A nanobody against a Kp4 domain protein from Leotiomycetes

A lone lysine lies among acidic and hydrophobic residues on one face of the target, a killer toxin Kp4 domain-containing protein from Leotiomycetes. The binder is a nanobody directed at this face. All structures and outcomes here are computed, so they forecast binding and do not measure it.

Target sequence: MQFPLFAAAVAIFATGAVARNCKEDIYYCGYNLLSVGNYANQIQDAMAAVGRGGQDSSDVVFLCLGGSNGDIKFDEQCSGDCVDAGTDKSDHC

Starting nanobody: QVQLVESGGGLVQAGGSLRLSCAASESIENFLSVGWFRQAPGPEREFVATIDRVGGAAYYRNSVKGRFTISRDNAKNTVYLQMNNMKPEDTAVYYCAAQRNSYSVSPRRYDYWGQGTQVTVSS

The two are predicted to dock like this:
């Protein structure tokens, strides 16, 4: 019989973000940094440096200082939502 | 009422060093952050280095990391900027600034400013 069984391999193209360093001199919402790259530990360190260890960082603004590791600094806790200003633009409260 | 007075600016050869001082009229522990900013012709003032009260953490713009060091002496109410391996692009007026209620490096968040000191790096 002439009908071989096909397993159709569906190529799933993940549109996931490529992890990268933040851009120097750009401000980022905490939640936005997590989509940029593997910033969870750097966020924890930056929060701890200002006495906010363990607090929610989603609506905190961080400055990217640059460098080989994409260093960040706590800038400001927003009183409301932190606004994603888009690619290569500084986020803000 | 709050006064910040910079000193130590001047002319230096490329590769040389200068140390800036910022004397405050009150305890520098009254500020959440004290820092150095600079302004060259054209652009607005840019962050150079800050030192936070909590933990004494210091932060630097990337172009000065490894060359500049911010420090403080609370007993003298003074903040210092040691500038080593200076480059012509470091030429600017350097300002000491302080803020009570923010950790931001944005100049608009700083309430108290010195008069500035000229630093010139010759090539």
């Amino acid at each position: 019989m002439q009908f071989p069984l096909f397993a159709a391999a569906v190529a799933i193209f993940a549109t996931g973000a490529v992890a990268r360093n933040c851009k120097e001199d750009i401000y980022y919402c905490g939640y936005n940094l997590l989509s940029v790259g593997n910033y969870a530990n750097q966020i924890q360190d930056a929060m701890a440096a200002v006495g906010r260890g363990g607090q929610d960082s989603s609506d905190v603004v961080f400055l990217c200082l640059g460098g080989s590791n994409g260093d960040i600094k706590f800038d400001e806790q927003c009183s409301g939502d932190c606004v994603d200003a888009g690619t290569d633009k500084s986020d803000h409260c | 009422q709050v006064q910040l007075v910079e000193s130590g600016g001047g002319l230096v050869q490329a590769g040389g060093s200068l140390r800036l001082s910022c004397a405050a009229s009150e305890s520098i522990e009254n500020f959440l952050s004290v820092g150095w900013f600079r302004q060259a012709p054209g652009p607005e003032r840019e962050f150079v280095a800050t030192i936070d009260r909590v933990g004494g953490a210091a932060y630097y713009r990337n172009s000065v990391k490894g060359r500049f060091t911010i420090s403080r002496d609370n007993a003298k109410n003074t903040v210092y900027l040691q500038m080593n391996n200076m480059k012509p692009e470091d030429t600017a007026v350097y300002y000491c600034a302080a803020q009570r209620n923010s950790y931001s490096v944005s100049p608009r968040r700083y309430d108290y400013w010195g008069q500035g000191t000229q630093v010139t790096v010759s090539s």

Numbering runs sequentially along each chain, not by an antibody scheme. The target's lysine, K73, sits in a strand and meets the nanobody's D52 and Y59 in CDR2, and Y103 and V105 in CDR3. Nearby, the nanobody's F47 rests on target L65, while its R61, N62 and K65 pair with target D25, E24 and D71, respectively. Every substitution below is in the nanobody, and each mutant is compared with the template, the best design so far.

The first mutant is Y59->L + R109->K. Y59 lies against target L65 and K73, and R109, in CDR3, forms a salt bridge with target E76. Predicted binding is sharply reduced. No reliable complex emerges; the missing aromatic ring is a plausible cause, but this pair cannot separate the two substitutions.

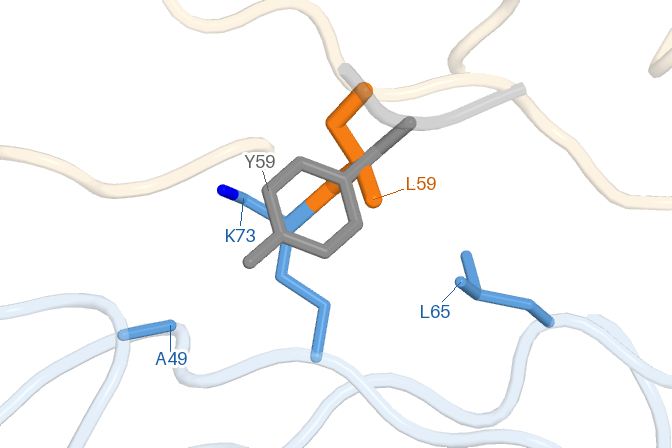
Y59->L near target A49, L65 and K73, with the old side chain gray, the new one orange and target residues blue. These views use one predicted model apiece and draw its polar contacts as dashes; the text goes by what most predictions agree on, which may be fewer bonds.

Y103->R replaces a ring that contacts target V50 and F74, at a position whose backbone hydrogen-bonds to K73. The mutant ranks far worse, and its placement is uncertain. A flexible, charged side chain is probably a poor partner for these two hydrophobic residues.

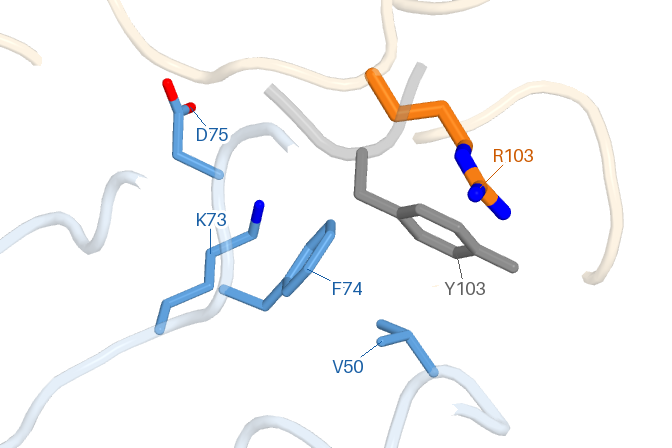
Y103->R with target V50, K73, F74 and D75.

G55->S adds a side chain to a CDR2 position with no lasting target contact. The modelled interaction gets stronger, and this becomes the template. The serine rests against A49 in a target helix, apparently filling space that glycine leaves empty.

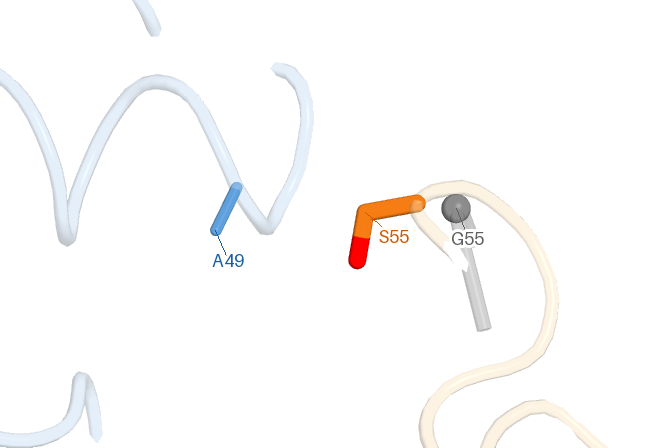
G55->S beside target A49.

Y103->E puts an acid in place of the ring on target V50 and F74. It is predicted to be severely damaging, leaving no dependable binding geometry. Since both charges fare badly here, the loss of hydrophobic packing is the likely common cause.

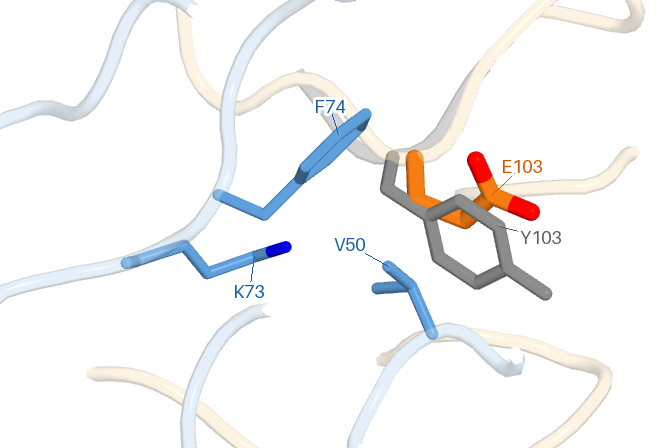
Y103->E with target V50, K73 and F74.

Y110->F removes a hydroxyl from a CDR3 residue that does not engage the target. Predicted binding is essentially unchanged, and the template stays. The phenylalanine is likewise outside the interface.

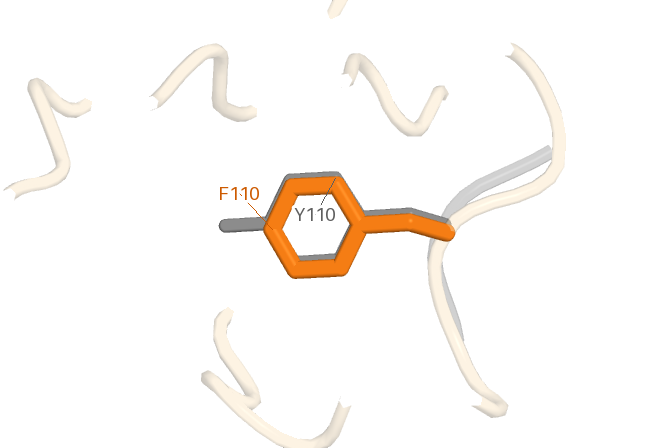
Y110->F, with no target residue near enough to draw.

R100->K + S106->K alters two CDR3 residues, neither in regular contact with the target. The mutant ranks better, and both substitutions are carried forward. K100 remains unengaged, whereas K106 lies against target Y27 and forms a salt bridge with D75. Lysine suits such a spot, with a hydrocarbon stem for the ring and a charged tip for the acid. It is the likelier contributor, although this mutant does not isolate it.

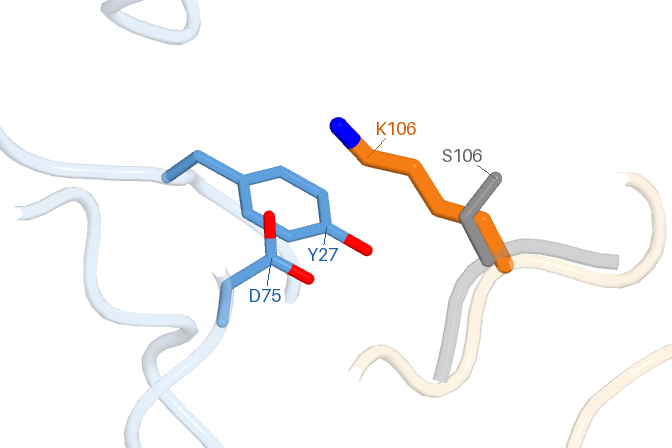
S106->K with target Y27 and D75.

In S55->R + Y103->R, the serine being replaced touches target A49 and hydrogen-bonds to its backbone, while the tyrosine covers V50 and F74. Predicted binding drops steeply, and the model cannot settle on a complex. Y103->R does this alone, so little is learned about arginine at 55.

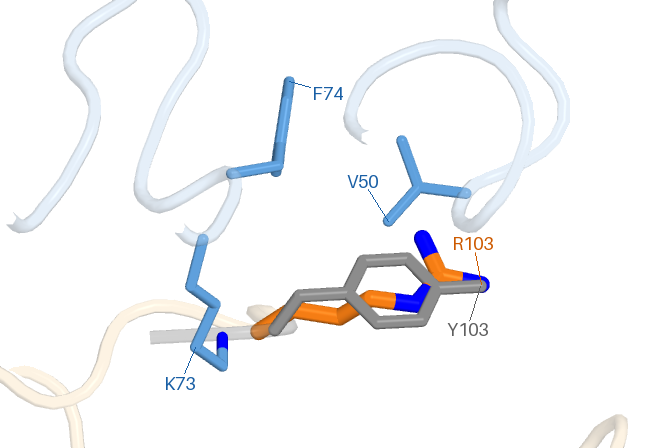
Y103->R with target V50, K73 and F74.

Y59->P + Y103->R removes the rings lying on target L65 and K73 and on V50 and F74. This mutant ranks far below the template and has no trustworthy orientation. Proline may disturb the backbone, but the arginine is again explanation enough.

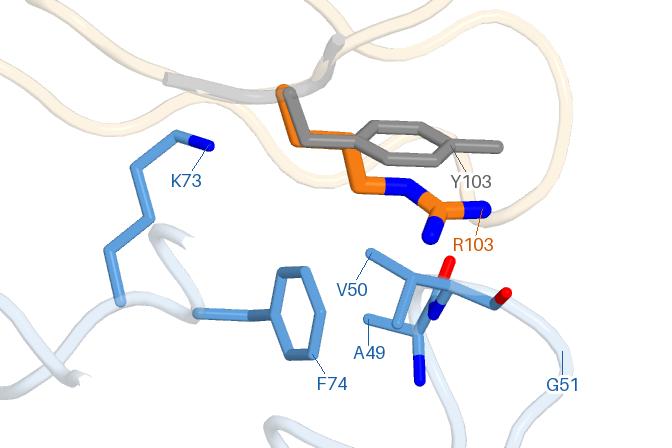
Y103->R, laid onto the earlier design's pose, with target A49, V50, G51, K73 and F74.

K106->R + R109->D changes the lysine on target Y27 and D75 and reverses the charge paired with E76. The combination is predicted to be tolerated, but is not kept. R106 preserves both contacts of the lysine, while D109 gives up the salt bridge and sits near the like-charged D75. The bridge from 109 seems dispensable here, unless the new arginine offsets its loss.

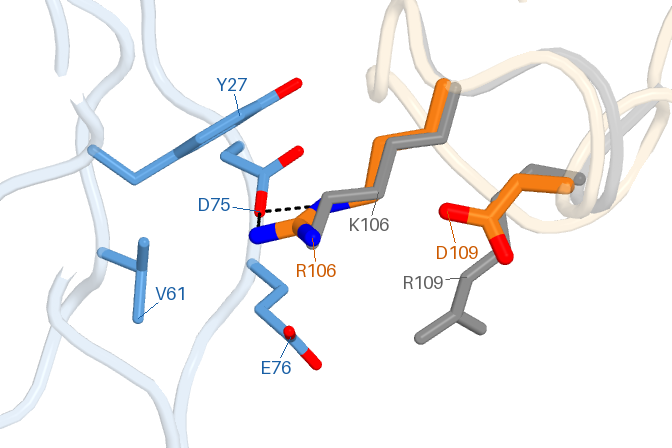
K106->R + R109->D with target Y27, V61, D75 and E76.

A57->I enlarges a CDR2 residue that has no consistent target partner. Predicted binding is improved, and the isoleucine joins the template. It only grazes target A49, too little to explain the gain with confidence. In this template, K106 reaches target E76 as well as D75.

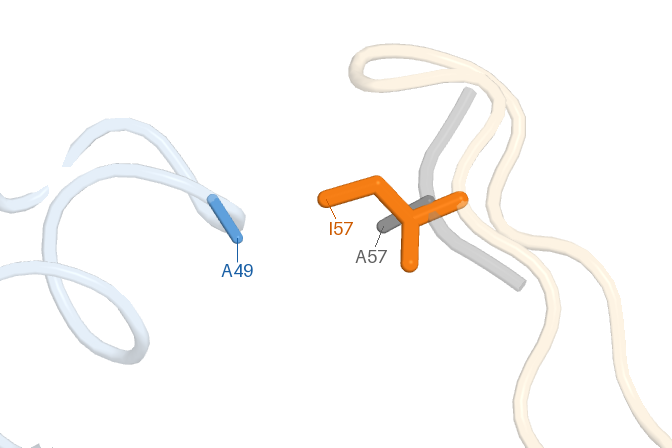
A57->I beside target A49.

V54->S + R109->K combines a change at an unengaged CDR2 valine with one at the arginine bridging to target E76. The ranking hardly moves, and the template stands. S54 brushes A49, K109 only skims E76, and K106 loses its bridge to E76, suggesting that this acid is a secondary partner.

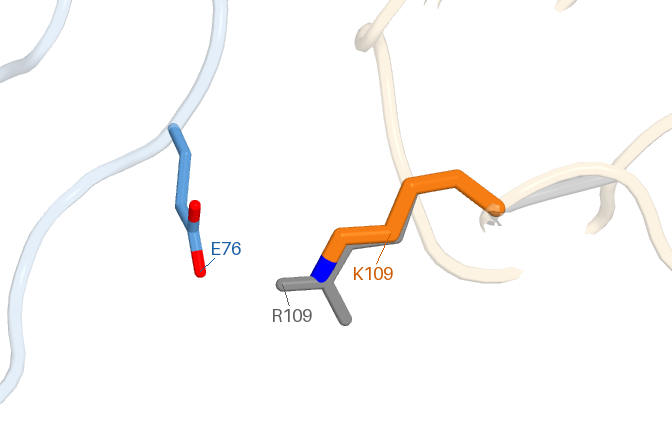
R109->K beside target E76.

R109->K alone shortens the side chain paired with target E76. The modelled interaction is about as strong as before, and the arginine is retained. Lysine makes the same salt bridge. In hindsight, this points to Y59->L as the trouble in the first mutant, although the template has since changed.

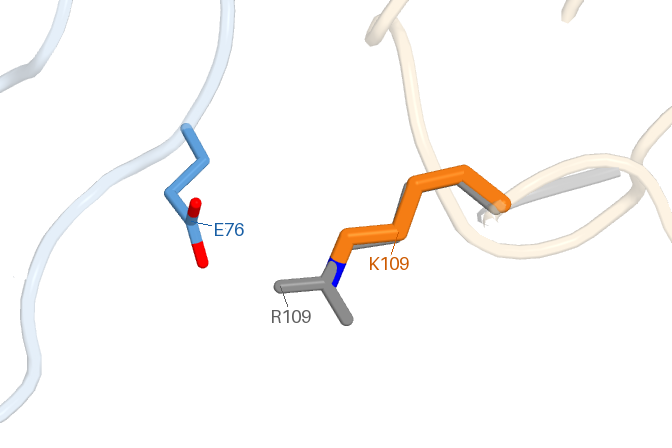
R109->K with target E76.

K106->M takes the charge off the residue touching target Y27, D75 and E76. The modelled interaction gets much weaker. Methionine still lies on Y27, and the nanobody's V105 gains a backbone hydrogen bond to D75, but both salt bridges from 106 are gone. The positive charge appears to be what matters.

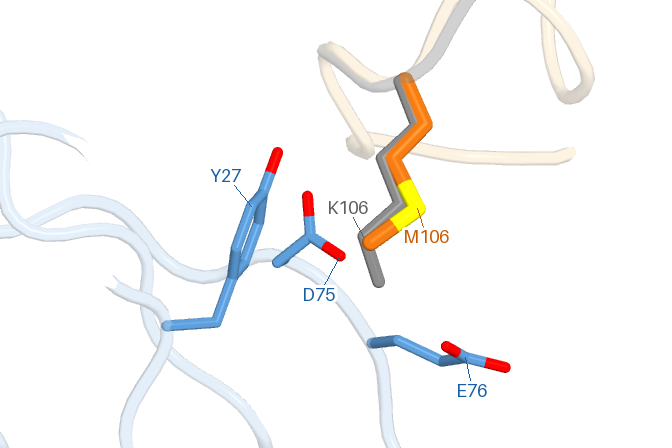
K106->M with target Y27, D75 and E76.

S104->F replaces a CDR3 serine that nestles against target D75 and hydrogen-bonds to it. Predicted binding is greatly reduced, with no well-defined complex. A phenyl ring cannot supply that bond and probably crowds the acid.

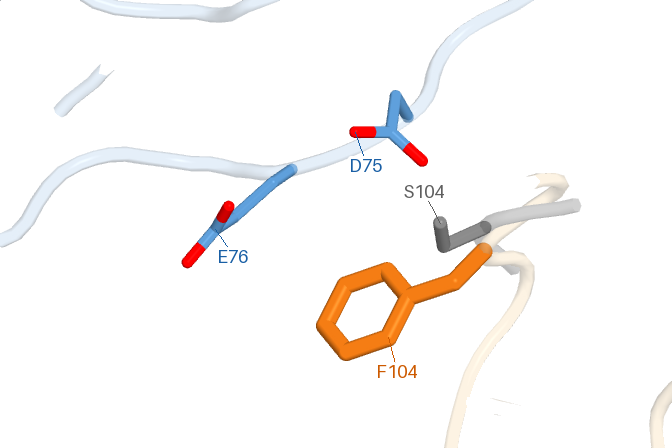
S104->F with target D75 and E76.

R53->I changes a CDR2 residue that makes no sustained target contact. It is predicted to be neutral and is set aside. I53 is also unengaged; contact with target A49 passes from S55 to I57, and K106 lets go of E76, without evident net cost.

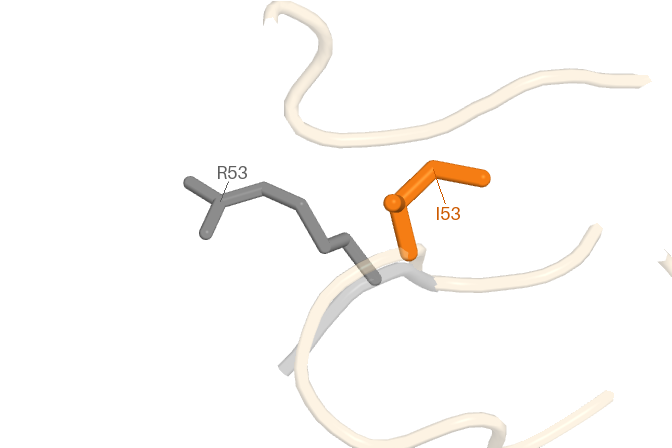
R53->I, with no target residue close enough to show.

N30->S shortens a CDR1 residue outside the interface. The mutant ranks level with the template, which is kept. The serine finds no target partner either.

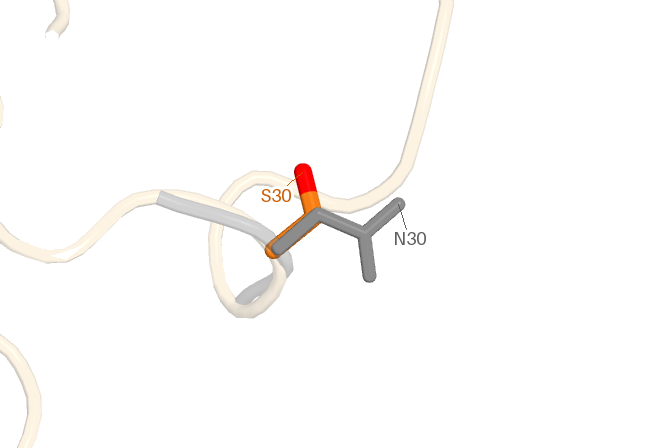
N30->S, with no target residue within drawing range.

Y59->W + S102->N enlarges the ring on target L65 and K73 and replaces a CDR3 serine that just reaches D75. Together they are predicted to be strongly damaging. W59 keeps both partners and I57 settles on A49, but N102 makes no steady contact and K106 loses E76. These shifts hardly account for so large a drop; the bulkier ring may fit poorly, but neither substitution can be singled out.

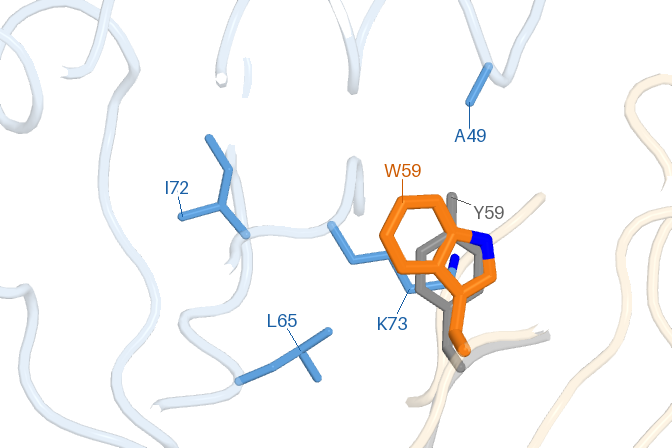
Y59->W with target A49, L65, I72 and K73.

L32->V trims a CDR1 side chain that has no stable target contact. Predicted binding is effectively the same, so the leucine remains. Valine also stays clear of the target.

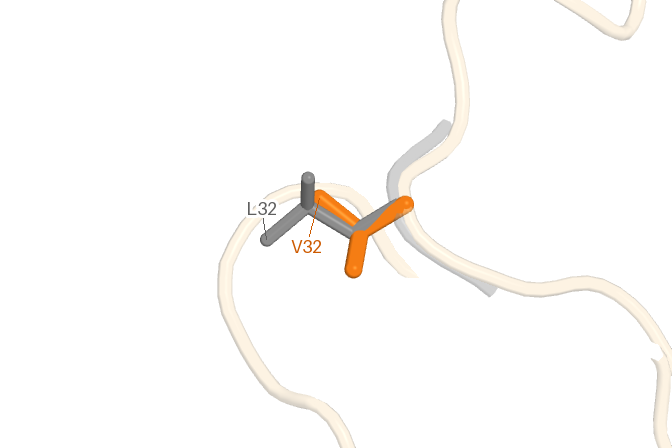
L32->V, with no target residue near enough to appear.

K106->I puts a branched hydrophobic residue in place of the lysine on target Y27, D75 and E76. The mutant ranks worse. Like methionine, isoleucine keeps the Y27 contact without the salt bridges, again suggesting that packing cannot stand in for charge.

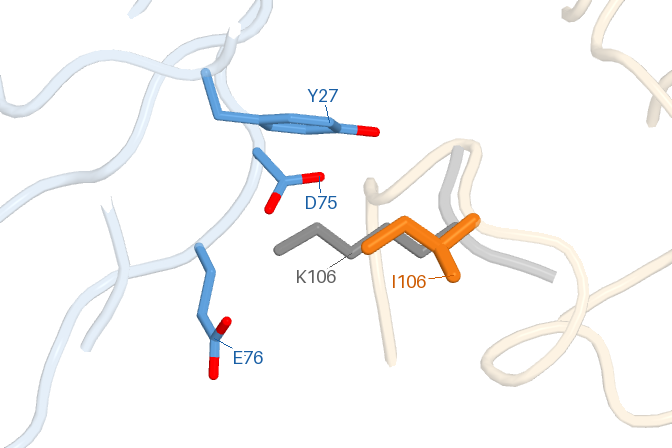
K106->I with target Y27, D75 and E76.

The best design carries G55->S + A57->I + R100->K + S106->K. It ranks far above the starting nanobody, and its interface is predicted with confidence.

Final nanobody: QVQLVESGGGLVQAGGSLRLSCAASESIENFLSVGWFRQAPGPEREFVATIDRVSGIAYYRNSVKGRFTISRDNAKNTVYLQMNNMKPEDTAVYYCAAQKNSYSVKPRRYDYWGQGTQVTVSS

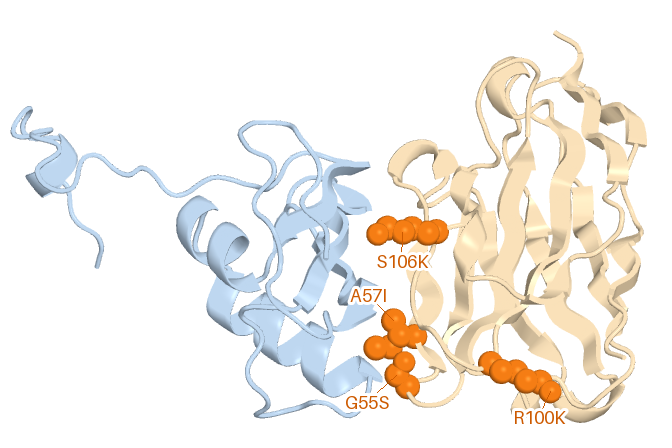
The whole final complex, with the target pale blue, the nanobody pale orange and side chains that differ from the start as orange spheres.

For this target, the predictions favor aromatic packing around K73 and positive charge beside the neighboring acids. The nanobody's Y103 should cover target V50 and F74, and its Y59 should probably remain on L65 and K73, though it was only ever changed in pairs. Position 104 suits a small hydrogen-bonding residue against target D75, and 106 a long, positive side chain that lies on Y27 and reaches D75. Serine at 55 and isoleucine at 57 are favored near target A49, while 109, facing E76, is more forgiving. The nanobody's F47, R61, N62, K65 and V105 also contribute contacts, but were never varied.

The predictions argue against charge at 103, a bulky ring at 104 and uncharged hydrophobic residues at 106, and they show little to gain from the substitutions tried at 30, 32, 53 and 110.